# A nanobody interface on a Rap1a immunity protein domain

The target was a Rap1a immunity protein domain-containing protein from Rhodovastum atsumiense: MRRLILSAGVLAAALTGAAQAALTPDTFQIRTAGDLVSLCAPSTSDPNAVAAVHMCQGFLVGAYTVLKTDQEANPRLRLFCTPEPPPSRNDAIAAFITWVNADPSRAALPPVDGVVGYLHQAYPCPVQSSAQTRRK

The starting binder was a 120-residue nanobody: QVQLVESGGGLVQPGGSLRLSCAASGFTFKVSLMSWVRQAPGEGFEWVSSIFLGDKIYDGDSAKGRFTTSRDDAKNTLYLQMSNLQPEDTGVYYCATRSFTIRGLGFTSWGQGTQVTVSS

Computed backbone of the complex, before any changes:
Amino acid sequence: MRRLILSAGVLAAALTGAAQAALTPDTFQIRTAGDLVSLCAPSTSDPNAVAAVHMCQGFLVGAYTVLKTDQEANPRLRLFCTPEPPPSRNDAIAAFITWVNADPSRAALPPVDGVVGYLHQAYPCPVQSSAQTRRK
Amino acid sequence: QVQLVESGGGLVQPGGSLRLSCAASGFTFKVSLMSWVRQAPGEGFEWVSSIFLGDKIYDGDSAKGRFTTSRDDAKNTLYLQMSNLQPEDTGVYYCATRSFTIRGLGFTSWGQGTQVTVSS
Repeated sequence: MRRLILSAGVLAAALTGAAQAALTPDTFQIRTAGDLVSLCAPSTSDPNAVAAVHMCQGFLVGAYTVLKTDQEANPRLRLFCTPEPPPSRNDAIAAFITWVNADPSRAALPPVDGVVGYLHQAYPCPVQSSAQTRRK
Repeated sequence: QVQLVESGGGLVQPGGSLRLSCAASGFTFKVSLMSWVRQAPGEGFEWVSSIFLGDKIYDGDSAKGRFTTSRDDAKNTLYLQMSNLQPEDTGVYYCATRSFTIRGLGFTSWGQGTQVTVSS
């Protein structure tokens, strides 16, 4: 009785500060960066948590690969400059979740726009101009 | 629905100045890539500038430093300040945005454009 009262008060304050939505089939459509974050950090008790984490990782690897290929093909629109060595996958995912959660408007973004916004702020590039591009 | 509406174009003498505006709606403006693109009569499109999250990403050299791009996220508005305009700057100026959806890696929405005419 006393442990439940103290645990509910303390755990509610500590655990409900970042409420986790239950995963639904709609979450797996990944319509927003918020949906993506829900897949990346599901409740460990959710029966779909393993599927969600794998979907999150697959999505992020695919999105990053396409974004990187796109900006290599069009260096005049380079939006991020990933360091060498790159961060670990787990560290990058954790930082992405933190970035999306810091601003409610980010959760409403299309998922890839969320990824690009994060990469741009985490790994900024210098400004390029077409005059400098021509010298190469 | 995404809407981009350009304004502020007009007729100006060589050496003059104009400020173009682009009013945006239907998307989260403050975290979007915004661009100015122009088309001279009988020419292809020319990328003028891009700005993302308050940072200048691209600045075309054909303007030779005469153009300044800015955004006001509180007003959902993109600006192009043009100074020392020359006849070769004549054309239609478009506001464009990019969504990085799985299906779209280029500019996904364009405004109707605003005409800029530089002649004496």

The site combined helical target residues, including L67, D70, D113, V116 and H120, with loop residues such as L77, L79 and D103. All three CDRs and part of the framework touched it. Numbering runs sequentially along each chain and follows no antibody scheme. Structures and binding effects alike were computed, not measured, and may be mistaken.

## CDR2 and CDR3 across the site

The first mutant changed K to R at position 56, I to T at 57, F to Y at 100 and L to S at 105. Binder K56 had rested against target V127, I57 against target L79 and L105 against target V66, while F100 lay among target L67, L79, V112, D113 and V116. Predicted affinity rose, and all four substitutions entered the running best.

The pose shifted. R56 met target H120 and hydrogen-bonded to the backbone of target C125. Y100 kept the hydrophobic contacts and bonded to target D113 through its backbone, T57 had no steady partner, and S105 grazed target D70. Binder L53 gained target W99 and binder Y58 gained target L77 and L79, while binder D55 and D61 lost hydrogen bonds. The longer reach of arginine may have helped, but no substitution was tested alone.

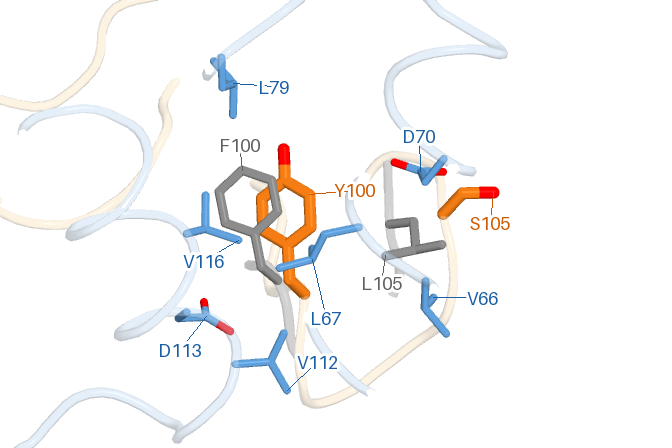
F to Y at 100 and L to S at 105 near target V66, L67, D70 and V116, with old side chains gray, new ones orange and target residues blue. Only one of the repeated predictions is pictured each time, with dashes for its possible hydrogen bonds; the text counts only contacts that most of the models share.

Y to N at position 58 replaced a CDR2 ring that lay against target L77 and L79 and hydrogen-bonded to target H120. The substitution was predicted to be strongly deleterious, and no reliable pose emerged. Asparagine is probably too short and polar to cover two leucines while reaching the histidine.

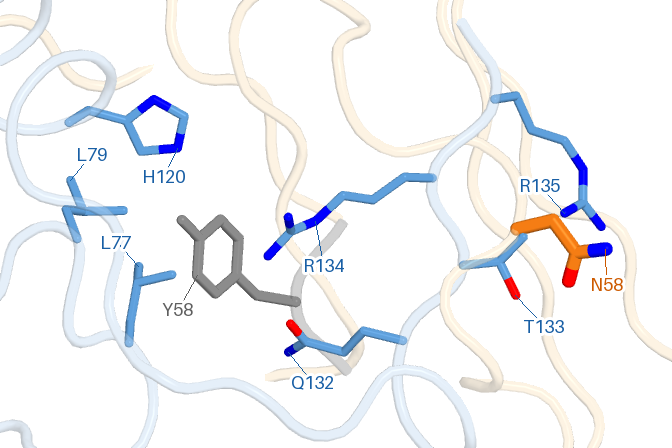
Y to N at 58, overlaid on the earlier pose, with target L77, L79 and H120.

The next mutant paired D to Y at position 59 with T to F at 101. Binder D59 had no steady contact. T101 sat against target P110, P111 and V112 and made hydrogen bonds to target V112 and D113. The pair was expected to reduce affinity. F101 kept only the packing on target P111 and V112, and Y59 brushed target A131. Losing the threonine hydroxyl was a plausible cause, though position 59 may have contributed.

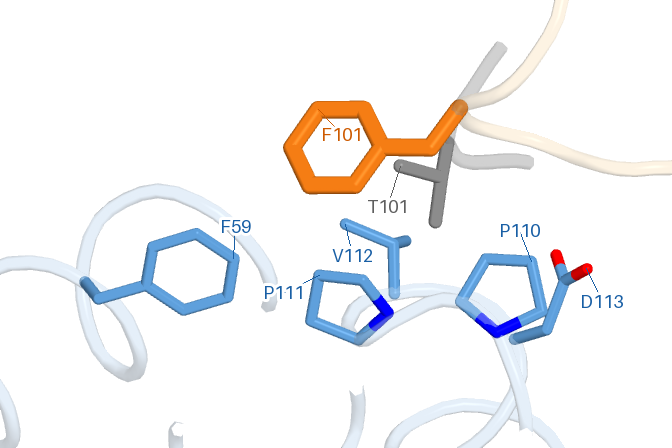
T to F at 101 beside target P110, P111, V112 and D113.

R to S at position 98 came with S to D at 99. In CDR3, R98 had formed a salt bridge with target D70, and S99 a hydrogen bond with target D113. Predicted affinity fell sharply, and the binder could not be placed with confidence. Removing a positive charge and adding a negative one near two target aspartates probably made the surfaces repel.

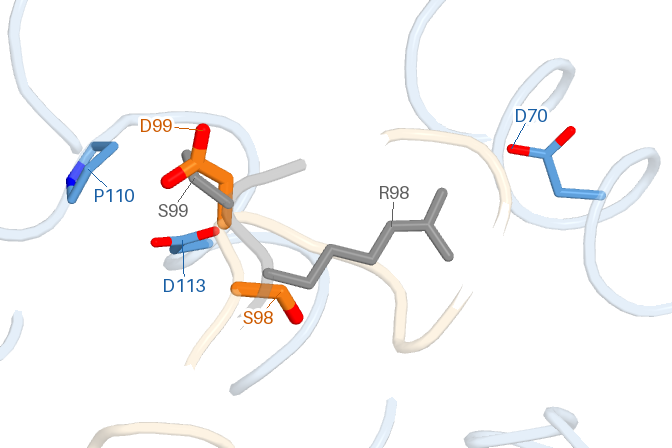
R to S at 98 and S to D at 99, with target D70, P110 and D113.

D to L at position 55 altered a CDR2 residue with no steady target contact in the running best. It was predicted to impair binding severely and gave no dependable pose. The contacts did not explain this, although aspartate often stabilizes turns and may have supported the loop's shape.

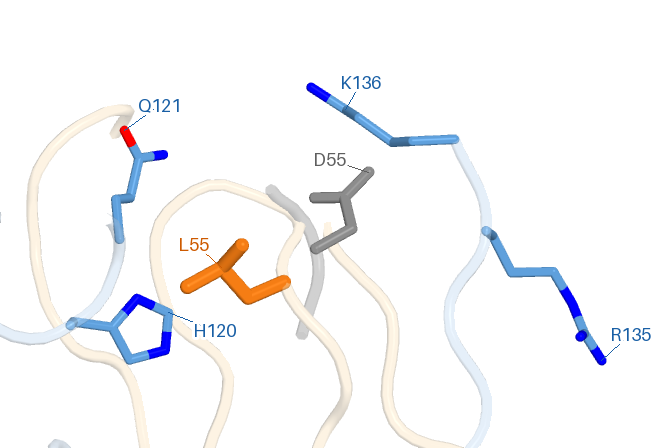
D to L at 55, overlaid on the earlier pose, near target H120 and Q121.

## The hydrophobic patch and its rim

One mutant combined G to L at position 54, T to S at 57, S to T at 99 and Y to L at 100. Binder G54 and T57 had no steady partners. S99 bonded to target D113, and Y100 covered target L67, L79, V112 and V116. The mutant was far inferior by the score, with no trustworthy pose. Leucine could have strained the CDR2 turn or underfilled the patch at position 100, but the effects could not be separated.

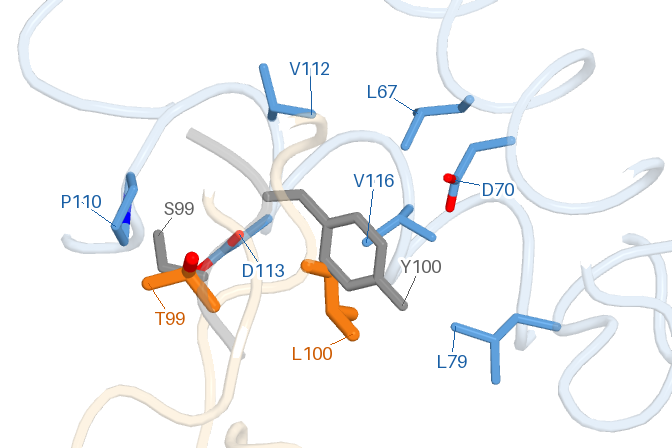
Y to L at 100 and S to T at 99, with target L67, L79, V112, D113 and V116.

Y to F at position 100 was tried with G to P at 104. The tyrosine occupied that same hydrophobic patch, and the glycine had no steady contact. The pair was predicted to be beneficial, and both substitutions passed into the running best. F100, the starting residue, kept the backbone bond to target D113 and also packed against it, while P104 lightly touched target V66 and D70. The tyrosine hydroxyl appeared dispensable, and proline may have stiffened CDR3. Either change could have supplied the gain.

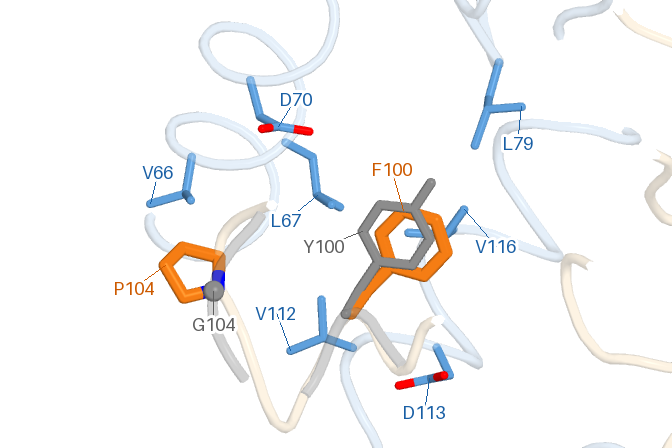
Y to F at 100 and G to P at 104, with target V66, L67, D70, D113 and V116.

F to L at both positions 52 and 100 exchanged two rings for branched side chains. Binder F52 had lain against target L79, V116, G117 and H120, sharing L79 and V116 with binder F100. The mutant was expected to reduce affinity greatly, and its placement was uncertain. Leucine is hydrophobic too, so ring size and flatness probably mattered at one or both positions.

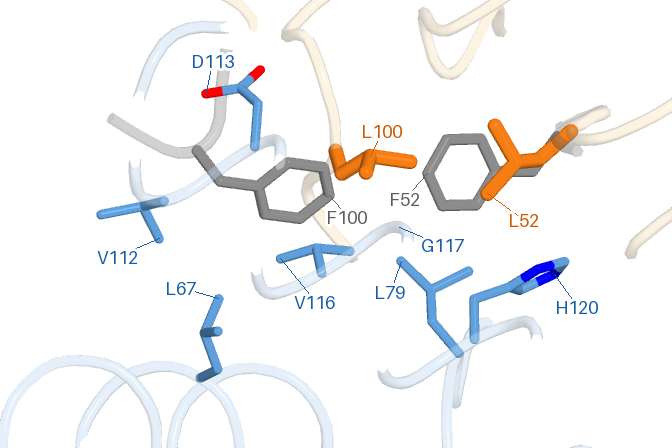
F to L at 52 and 100, overlaid on the earlier pose, with target L67, L79, V116 and H120.

L to D at position 33 accompanied F to Q at 100. Both binder residues had touched target L79, and F100 also covered target L67, V112, D113 and V116. Predicted affinity fell steeply, and no convincing pose was found. Burying a carboxylate and an amide against mostly nonpolar surface would probably cost hydration with little in return.

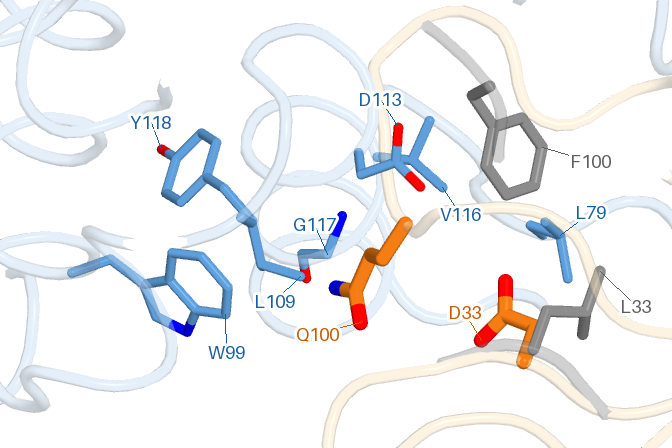
L to D at 33 and F to Q at 100, overlaid on the earlier pose, with target L79, D113 and V116.

S to N at position 50 enlarged a CDR2 residue that only grazed target L77. The substitution was predicted to be highly deleterious. N50 brushed target L79, and binder Y58 lost both its contact with target L77 and its hydrogen bond to target H120. The larger amide probably crowded the tyrosine out of position.

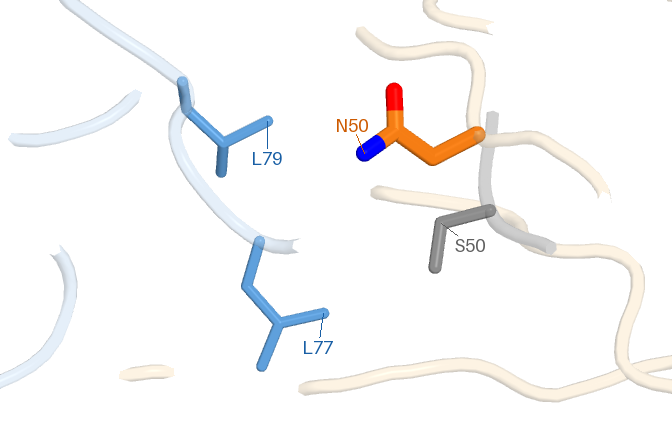
S to N at 50 beside target L77 and L79.

R to N at position 98 and F to A at 100 replaced the salt-bridge partner of target D70 and the ring on the hydrophobic patch. Together they were predicted to impair binding heavily. N98 skimmed target D113, and A100 kept only its packing and backbone bond with that residue. Binder R103 came to rest against target D70, but binder T101 lost target P110, P111 and its bond to the V112 backbone. Shortening both side chains seemed to loosen neighboring parts of CDR3.

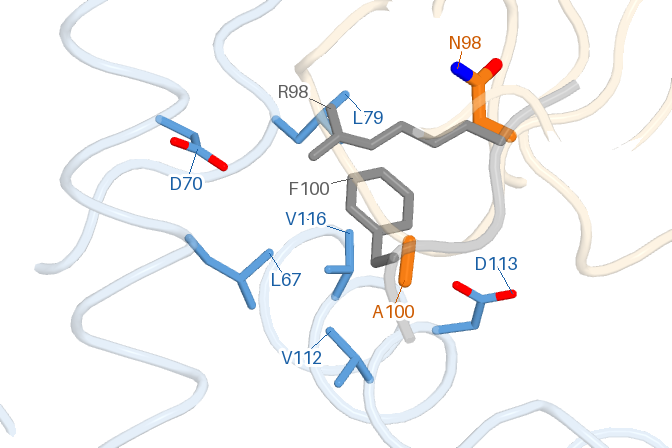
R to N at 98 and F to A at 100, with target L67, D70, L79 and D113.

Another mutant carried F to M at position 52, L to I at 53, Y to F at 58 and F to L at 100. Binder F52 and F100 had shared target L79 and V116, L53 touched target W99 and G117, and Y58 engaged target L77, L79 and H120. It was much inferior by the score and had no reliable pose. Hydrophobicity alone appeared insufficient, though the failure could not be assigned to any one position.

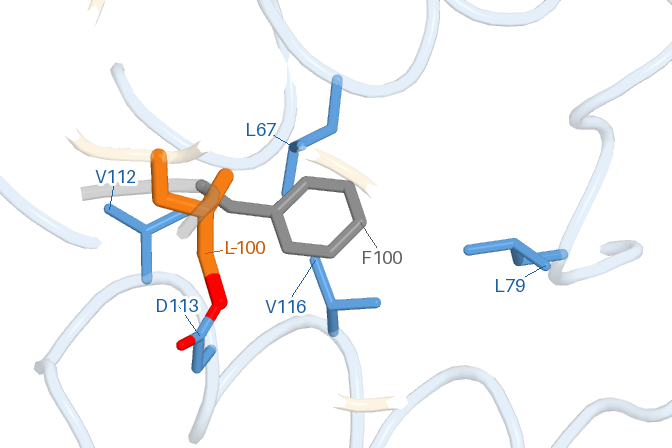
F to L at 100 among target L67, L79, V112, D113 and V116.

## The three loops along target residues 99 to 120

T to N at position 28 was combined with Y to R at 58, F to L at 100 and T to N at 101. Binder T28 had only brushed target S105. Y58 and F100 both packed against target L79 and nearby hydrophobic residues, and T101 bonded to target V112 and D113. Predicted affinity fell a long way, leaving no credible pose. Three well-connected residues changed at once, and a charged arginine would probably sit poorly on the target's leucines.

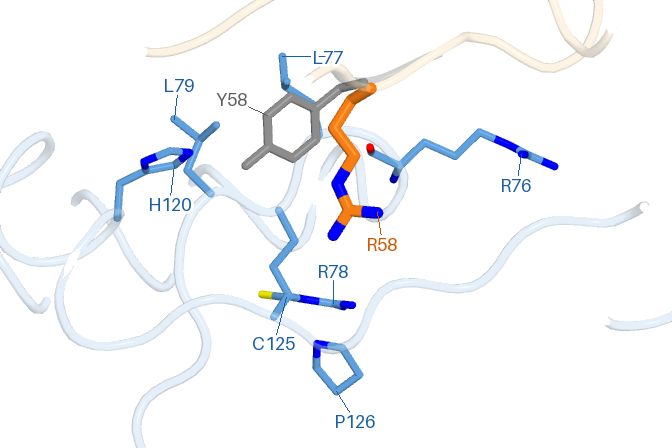
Y to R at 58, overlaid on the earlier pose, with target R76, L77, L79 and H120.

K to H at position 30 came with T to M at 101. In CDR1, K30 had made a salt bridge to target D103, while T101 packed and hydrogen-bonded along target P110 to D113. The pair was predicted to be deleterious. H30 made a hydrogen bond in place of the salt bridge. M101 kept the packing but, of the hydrogen bonds, only the one from its backbone to target D113. Binder Y58 gained packing on target H120, and binder L33 lost target L79. As with phenylalanine at 101, the missing hydroxyl was a likely cost, as was the weaker charge at 30.

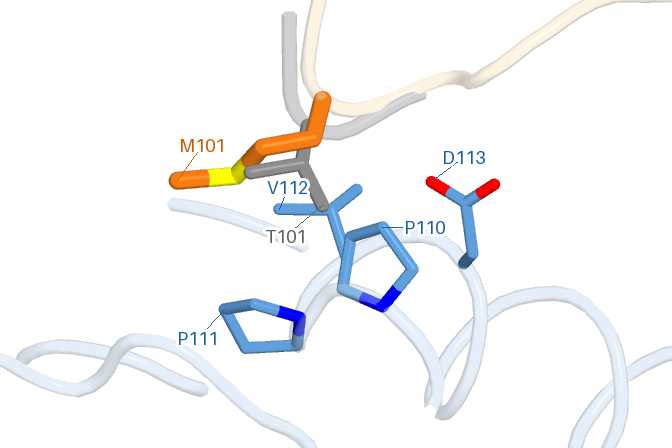
T to M at 101 beside target P110, P111, V112 and D113.

L to M at position 53 changed a CDR2 residue lying against target W99 and G117. It was expected to enhance affinity and joined the running best. M53 kept both contacts and added target H120, probably because its longer, flexible chain could follow the surface. In CDR1, T28 gained target L109, K30 bonded to target S105, and L33 moved from target L79 to L77. Binder W47 lost target L77 and binder Y58 lost its bond to target H120, so that bond appeared not to be essential.

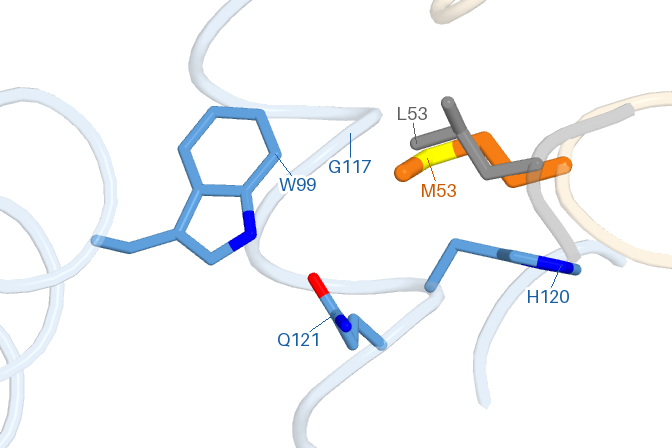
L to M at 53, with target W99, G117, H120 and Q121.

S to V at position 99 removed the hydroxyl of a residue that bonded to target D113. The substitution was predicted to impair binding greatly. V99 packed against target P110 and the pose shifted. Binder R98 lost its salt bridge to target D70, F100 its backbone bond to target D113 and K30 its bond to target S105. New contacts from binder L33, M53 and R56 did not compensate. The mutants with aspartate or threonine here had also fared badly, alongside other changes, suggesting a need for a small, unbranched hydrogen-bond donor.

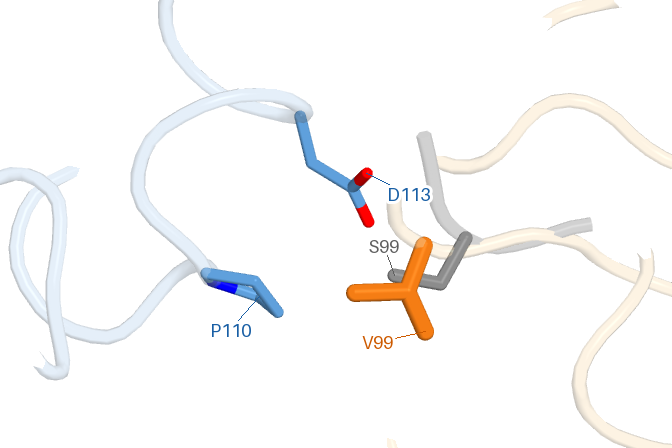
S to V at 99 beside target P110 and D113.

## The whole interface

The best design overall was the mutant that introduced M53: QVQLVESGGGLVQPGGSLRLSCAASGFTFKVSLMSWVRQAPGEGFEWVSSIFMGDRTYDGDSAKGRFTTSRDDAKNTLYLQMSNLQPEDTGVYYCATRSFTIRPSGFTSWGQGTQVTVSS

It differed from the start by L to M at 53, K to R at 56, I to T at 57, G to P at 104 and L to S at 105. It was far superior to the start by the score, and its interface was modelled with confidence.

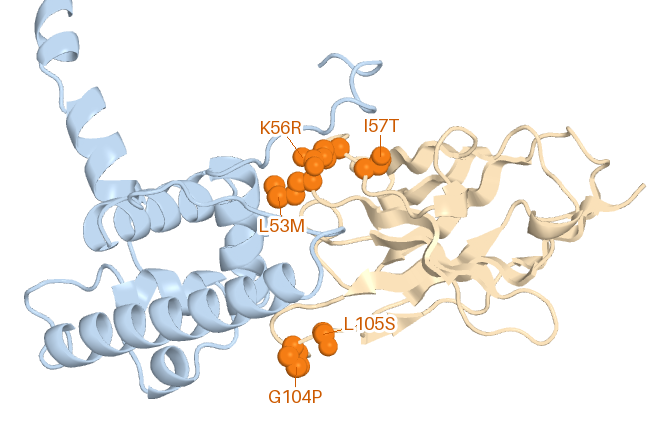
The final complex, with the target pale blue, the binder pale orange and side chains that differ from the start as orange spheres.

The predictions favored aromatic rings at binder positions 52, 58 and 100, gathered around target L79 and extending to target L67, L77 and V116. Beside them, they favored a flexible methionine at 53 against target W99, G117 and H120. The preferred polar contacts were binder R98 with target D70, K30 with target D103, and the small hydroxyl residues S99 and T101 with target D113. Binder R56 added a bond to the target backbone at C125.

The predictions argued against smaller or polar replacements for the rings, negative charge near the target's aspartates, and hydrophobic residues at 99 or 101. They also favored keeping serine at 50 and aspartate at 55, despite their scant contact with the target. The evidence was most direct at positions 50, 53, 55, 58 and 99, where substitutions were tested alone.